Editing a nanobody against an arachnid NIPSNAP domain-containing protein

Target, a NIPSNAP domain-containing protein from Arachnida: MFTYLCAGYIGVLFRRQGHIGLRAALISDRKFTIPPLNTPSRDSSIDRLHLSKEPQKIYEIRTYSVRPKYFKEYVRHTEDHFHLRIRHSKLFGFWTTELGALNQVIHIWEYDSHDHRAKVRQALANDKEWQENYITKVSPMYINQTNATMTLLPWSIITLPSKSGLYELQIFNMNSHTDIWDGRLKAAMELSSLKLKSSNSLLVACFTSIFGPHNTVYALWQHDSFDKFAFGKLQLLNEPDRSTLHAFYHEVLTGYSKGLNPHKASPLQ

Starting nanobody, numbered sequentially along its chain: QLQLVESGGGLVQAGGSMRLSCAASRNIKFYYMGWHRQAPGKQRELVAKIWNRYAFYADSVKGRFTISRDNTKNTVYLQMNSLKVEDTAVYYCAADGFEEFGPYWGQGTQVTVSS

All structures and binding effects described here are computed, not measured.

1. The first step applies F98Y to the starting nanobody, which is the incumbent, or best design so far. F98, in CDR3, rests against target K90, L91, F92 and E110. The edit is predicted to impair binding and is dropped. The variant cannot be placed reliably on the target, but one inference is that this partly nonpolar site has no room or partner for an added hydroxyl.

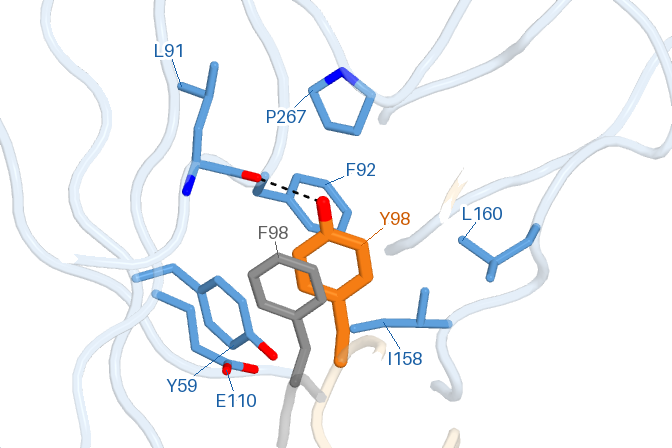
F98Y is shown with the old side chain in gray, the new one in orange and target residues, including L91, F92 and E110, in blue. Throughout, dashed lines are the polar contacts of just the one model drawn; some don't hold up in repeat predictions, and the text doesn't count them.

2. D96S replaces a CDR3 aspartate that lies against target K90 and forms a salt bridge with it. The variant comes out behind in the prediction, so D96 stays. No dependable pose emerges. Serine is shorter and uncharged, which makes loss of the ion pair a likely cause.

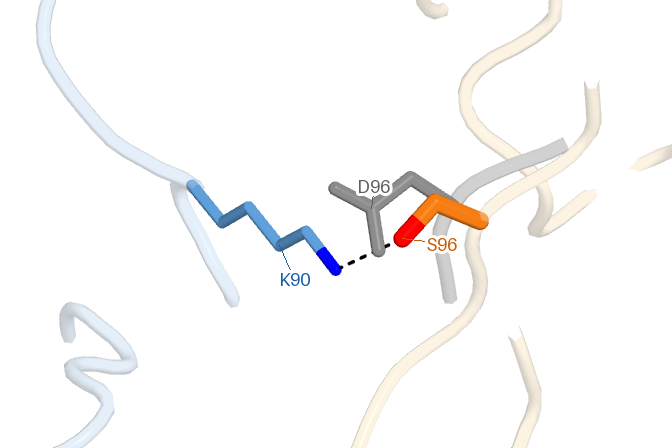
D96S is shown beside target K90.

3. Y54H alters a CDR2 tyrosine that touches target H83, I86 and A265 and hydrogen bonds to the backbone of target E79. This edit is expected to hurt and is set aside. Its binding geometry is uncertain, although the smaller, more polar histidine may be unable to span the same helical surface.

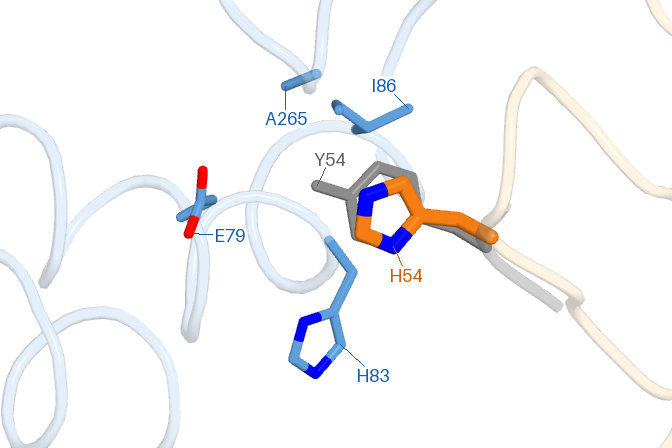
Y54H appears with target E79, H83, I86 and A265.

4. E99F changes a CDR3 glutamate that contacts target L152 and uses its own backbone to hydrogen bond with target E110. The edit is predicted to be harmless but no improvement, and the incumbent stands. F99 keeps these contacts and adds target I158. The pose shifts, bringing binder E100 and F101 to target K57, while binder R53 trades its salt bridge with target E79 for a hydrogen bond to the backbone of target K264. The gains and losses may cancel.

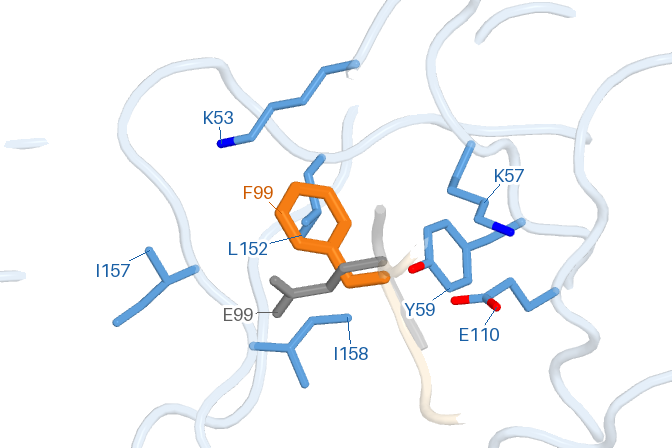
E99F is drawn with target residues including K57, E110, L152 and I158.

5. F30W enlarges a CDR1 ring that sits against target L160, P267 and L268. The variant comes out about level in the prediction and is not kept. In a shifted pose, tryptophan holds those contacts, reaches target P161 and Q269, and hydrogen bonds to the P161 backbone. The adjustment needed to fit the larger ring may offset what it adds.

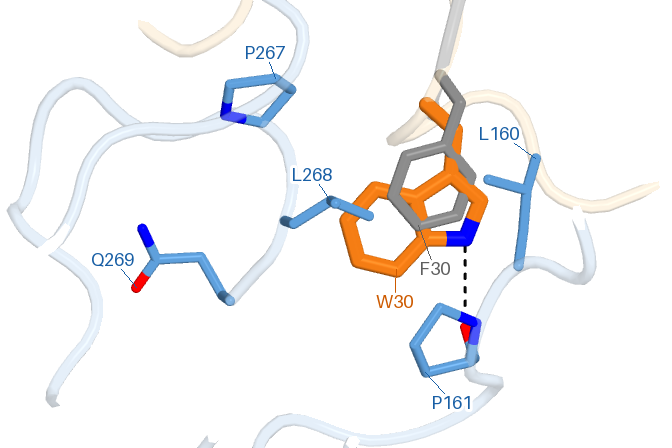
F30W is shown among target L160, P161, P267, L268 and Q269.

6. W51Y edits a CDR2 tryptophan in contact with target I86 and P267. Binding is expected to change little, and W51 remains. Tyrosine touches I86 but not P267, and binder Y32 also loses touch with I86. The full bulk of tryptophan therefore seems dispensable here.

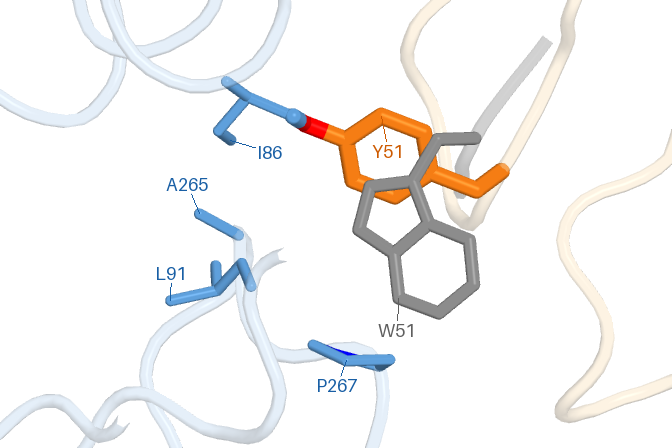
W51Y appears with target I86, L91, A265 and P267.

7. E99L returns to the glutamate that meets target L152 and bonds through its backbone to target E110. The edit is predicted to be harmful and is discarded. There is no trustworthy pose to explain why. Since phenylalanine is tolerated in step 4, loss of the charge alone is an unlikely cause.

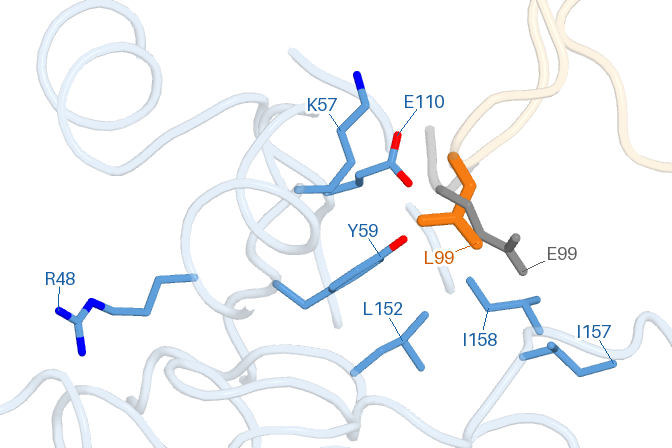
E99L is drawn with target residues including Y59, E110, L152 and I158.

8. This step combines N52L and D96W. N52, in CDR2, hydrogen bonds to the target backbone at K264 and S266, while D96 pairs with target K90. Together the edits are expected to hurt, and neither is kept. The variant has no well-defined placement. Both edits remove polar groups that have partners, so either could be responsible, though step 2 already suggests that position 96 is sensitive.

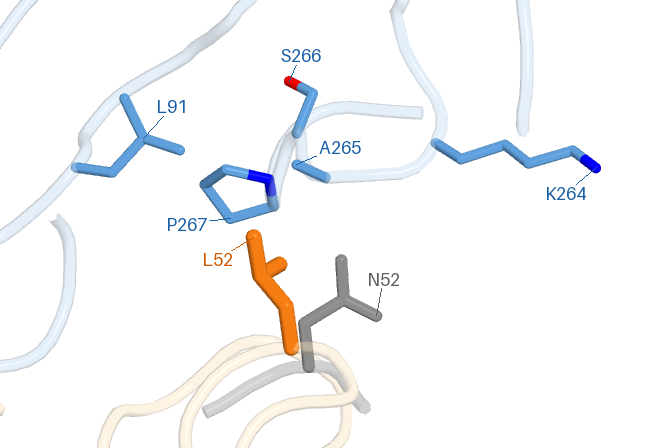
N52L is shown near target K264, A265, S266 and P267, with the variant laid onto the incumbent's pose.

9. F101K replaces a CDR3 phenylalanine that has no consistent contact with the target. The edit is predicted to improve binding, and the variant becomes the incumbent. Lysine finds no steady partner either, while binder W51 loses target P267 and binder Y54 loses target H83 and I86. The contacts do not explain the gain.

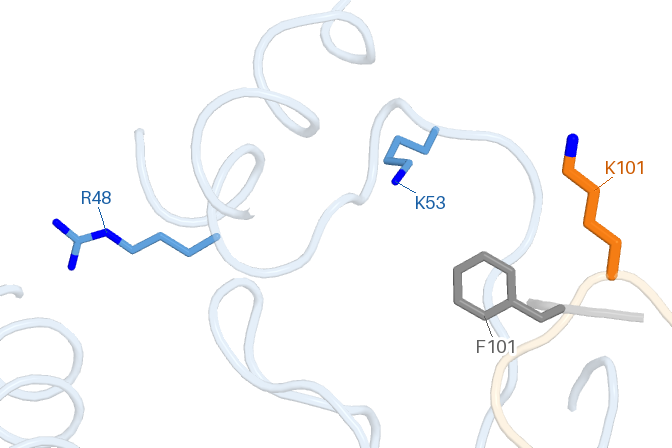
F101K appears with target R48 and K53.

10. F30V puts a small branched side chain in place of a ring that now touches target P161, P267, L268 and Q269. In the prediction it comes out behind, leaving the incumbent unchanged. Valine reaches only target L160, and the pose moves. Binder W51 gains contacts, but hydrogen bonds from binder N52 to target S266 and from binder E99 to target E110 disappear. Valine is probably too small to cover this patch of prolines and leucines.

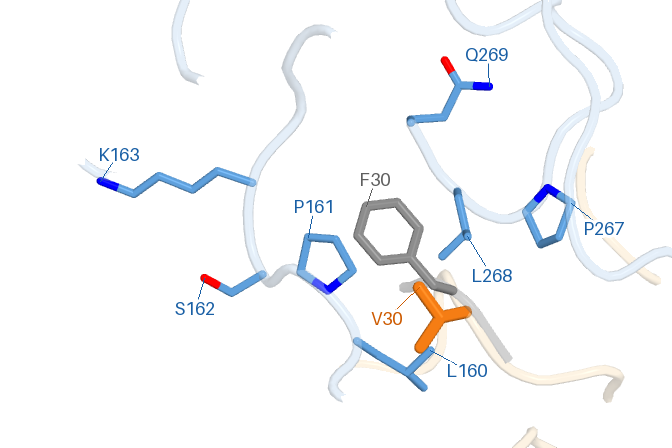
F30V is drawn with target residues including L160, P161, P267 and L268.

11. Y32R and Y54Q are made together. Y32, in CDR1, lies against target I86, K90 and P267 and hydrogen bonds to the backbone of target L91. Y54 now touches target K264 and A265 and bonds to the backbone of target E79. The pair is predicted to impair binding severely and is rejected. No reliable pose results. Losing both rings plausibly strips away packing, and arginine may be repelled by target K90, but the effects cannot be separated.

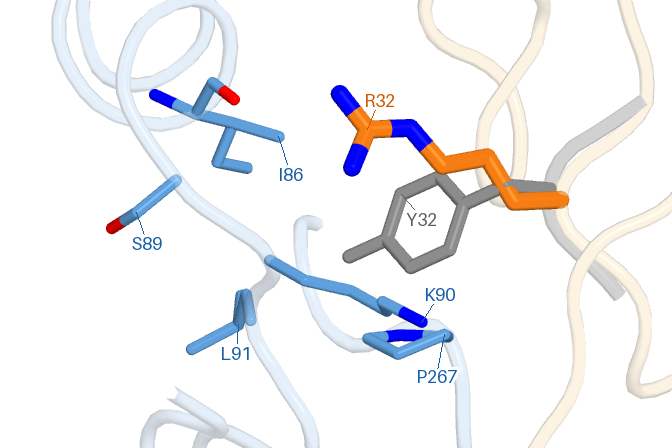
Y32R is shown near target I86, K90, L91 and P267, with the variant laid onto the incumbent's pose.

12. F30Y adds a hydroxyl to the ring that contacts target P161, P267, L268 and Q269. The variant comes out far ahead in the prediction and takes over as incumbent. Y30 sits against target L160, P161, P267 and L268 and hydrogen bonds to the P161 backbone. Elsewhere, binder K49 and N52 gain hydrogen bonds to the target backbone at R87 and A265, respectively. Tryptophan also bonds to P161 in step 5 without benefit, so that bond is not a sufficient explanation. Tyrosine may supply it with a better-fitting ring, although the two steps start from different incumbents.

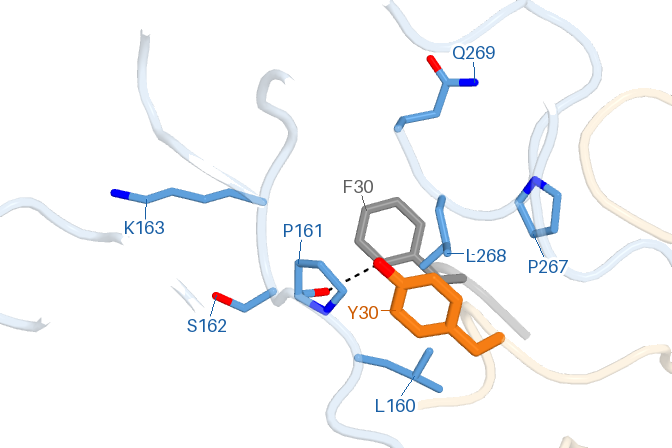
F30Y appears with target residues including L160, P161, P267 and L268.

13. This step pairs W51Q with E99G. W51 touches target I86. E99 now contacts target K57, Y59, L152 and I158, hydrogen bonds to Y59, and bonds through its backbone to target E110, whose like charge lies close by. The combination is predicted to be helpful, and both edits enter the incumbent. Q51 still touches I86, and the G99 backbone bonds to Y59 and E110. Binder F56 and F98 gain packing, while binder N52 and Y54 give up hydrogen bonds. Relief of charge repulsion may contribute, but phenylalanine and leucine remove the same charge without a gain, so glycine's small size or flexibility could matter. The benefit could equally come from Q51.

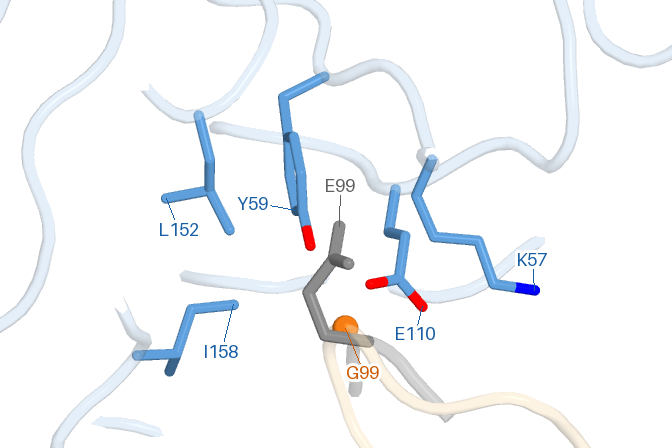
E99G is drawn with target K57, Y59, E110, L152 and I158.

14. Q51F and G99Q revisit the same positions, where Q51 meets target I86 and the G99 backbone bonds to target Y59 and E110. These edits are expected to hurt and are not carried forward. F51 touches target P267 instead of I86. Q99 contacts target K57 and L152 and still bonds to Y59 and E110, but binder F98 loses target K90. A side chain at 99 may disturb its neighbor, or the changed packing at 51 may be costly. This step does not distinguish the two.

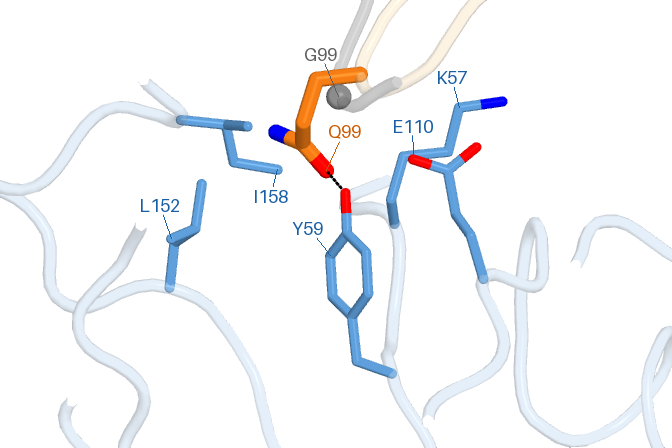
G99Q is shown with target K57, Y59, E110, L152 and I158.

The best design overall is the incumbent from step 13, which carries F30Y, W51Q, E99G and F101K. It comes out far ahead of the start in the prediction, and its interface is modelled with confidence.

Final nanobody: QLQLVESGGGLVQAGGSMRLSCAASRNIKYYYMGWHRQAPGKQRELVAKIQNRYAFYADSVKGRFTISRDNTKNTVYLQMNSLKVEDTAVYYCAADGFGEKGPYWGQGTQVTVSS

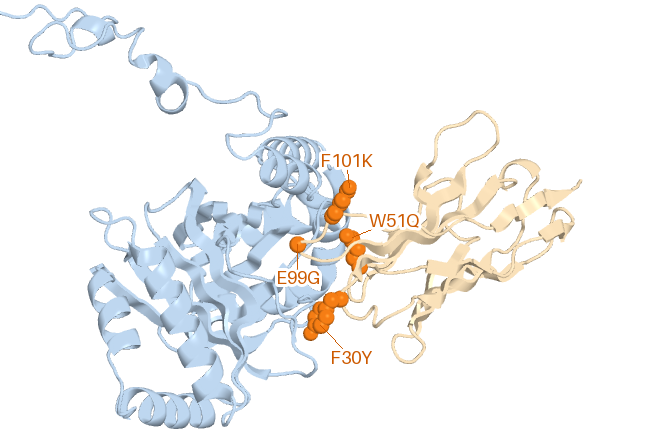
The whole final complex is shown with the target in pale blue, the binder in pale orange and the side chains that differ from the start as orange spheres.

Against this target, the predictions favor aromatic packing supported by well-placed polar groups. Binder position 30 does best with tyrosine, which covers target L160, P161, P267 and L268 and bonds to the backbone there. In CDR3, the favored residues are an aspartate at 96 to pair with target K90 and a phenylalanine at 98 against target L91 and F92. Binder Y32 bonds to the backbone of target L91, while the rings of binder Y54 and F56 cover the target's helical H83 and I86, although Y32 is never edited alone and F56 is untested.

Bulk appears unnecessary elsewhere. Glutamine at 51 and glycine at 99 are favored as a pair, with position 99 bonding through its backbone. Lysine is preferred to phenylalanine at 101 and touches target E54 in the final model. The predictions argue against valine at 30, histidine at 54, loss of the acid at 96, a hydroxyl on the ring at 98, leucine at 99 and, most strongly, replacing Y32 and Y54 together with flexible polar side chains.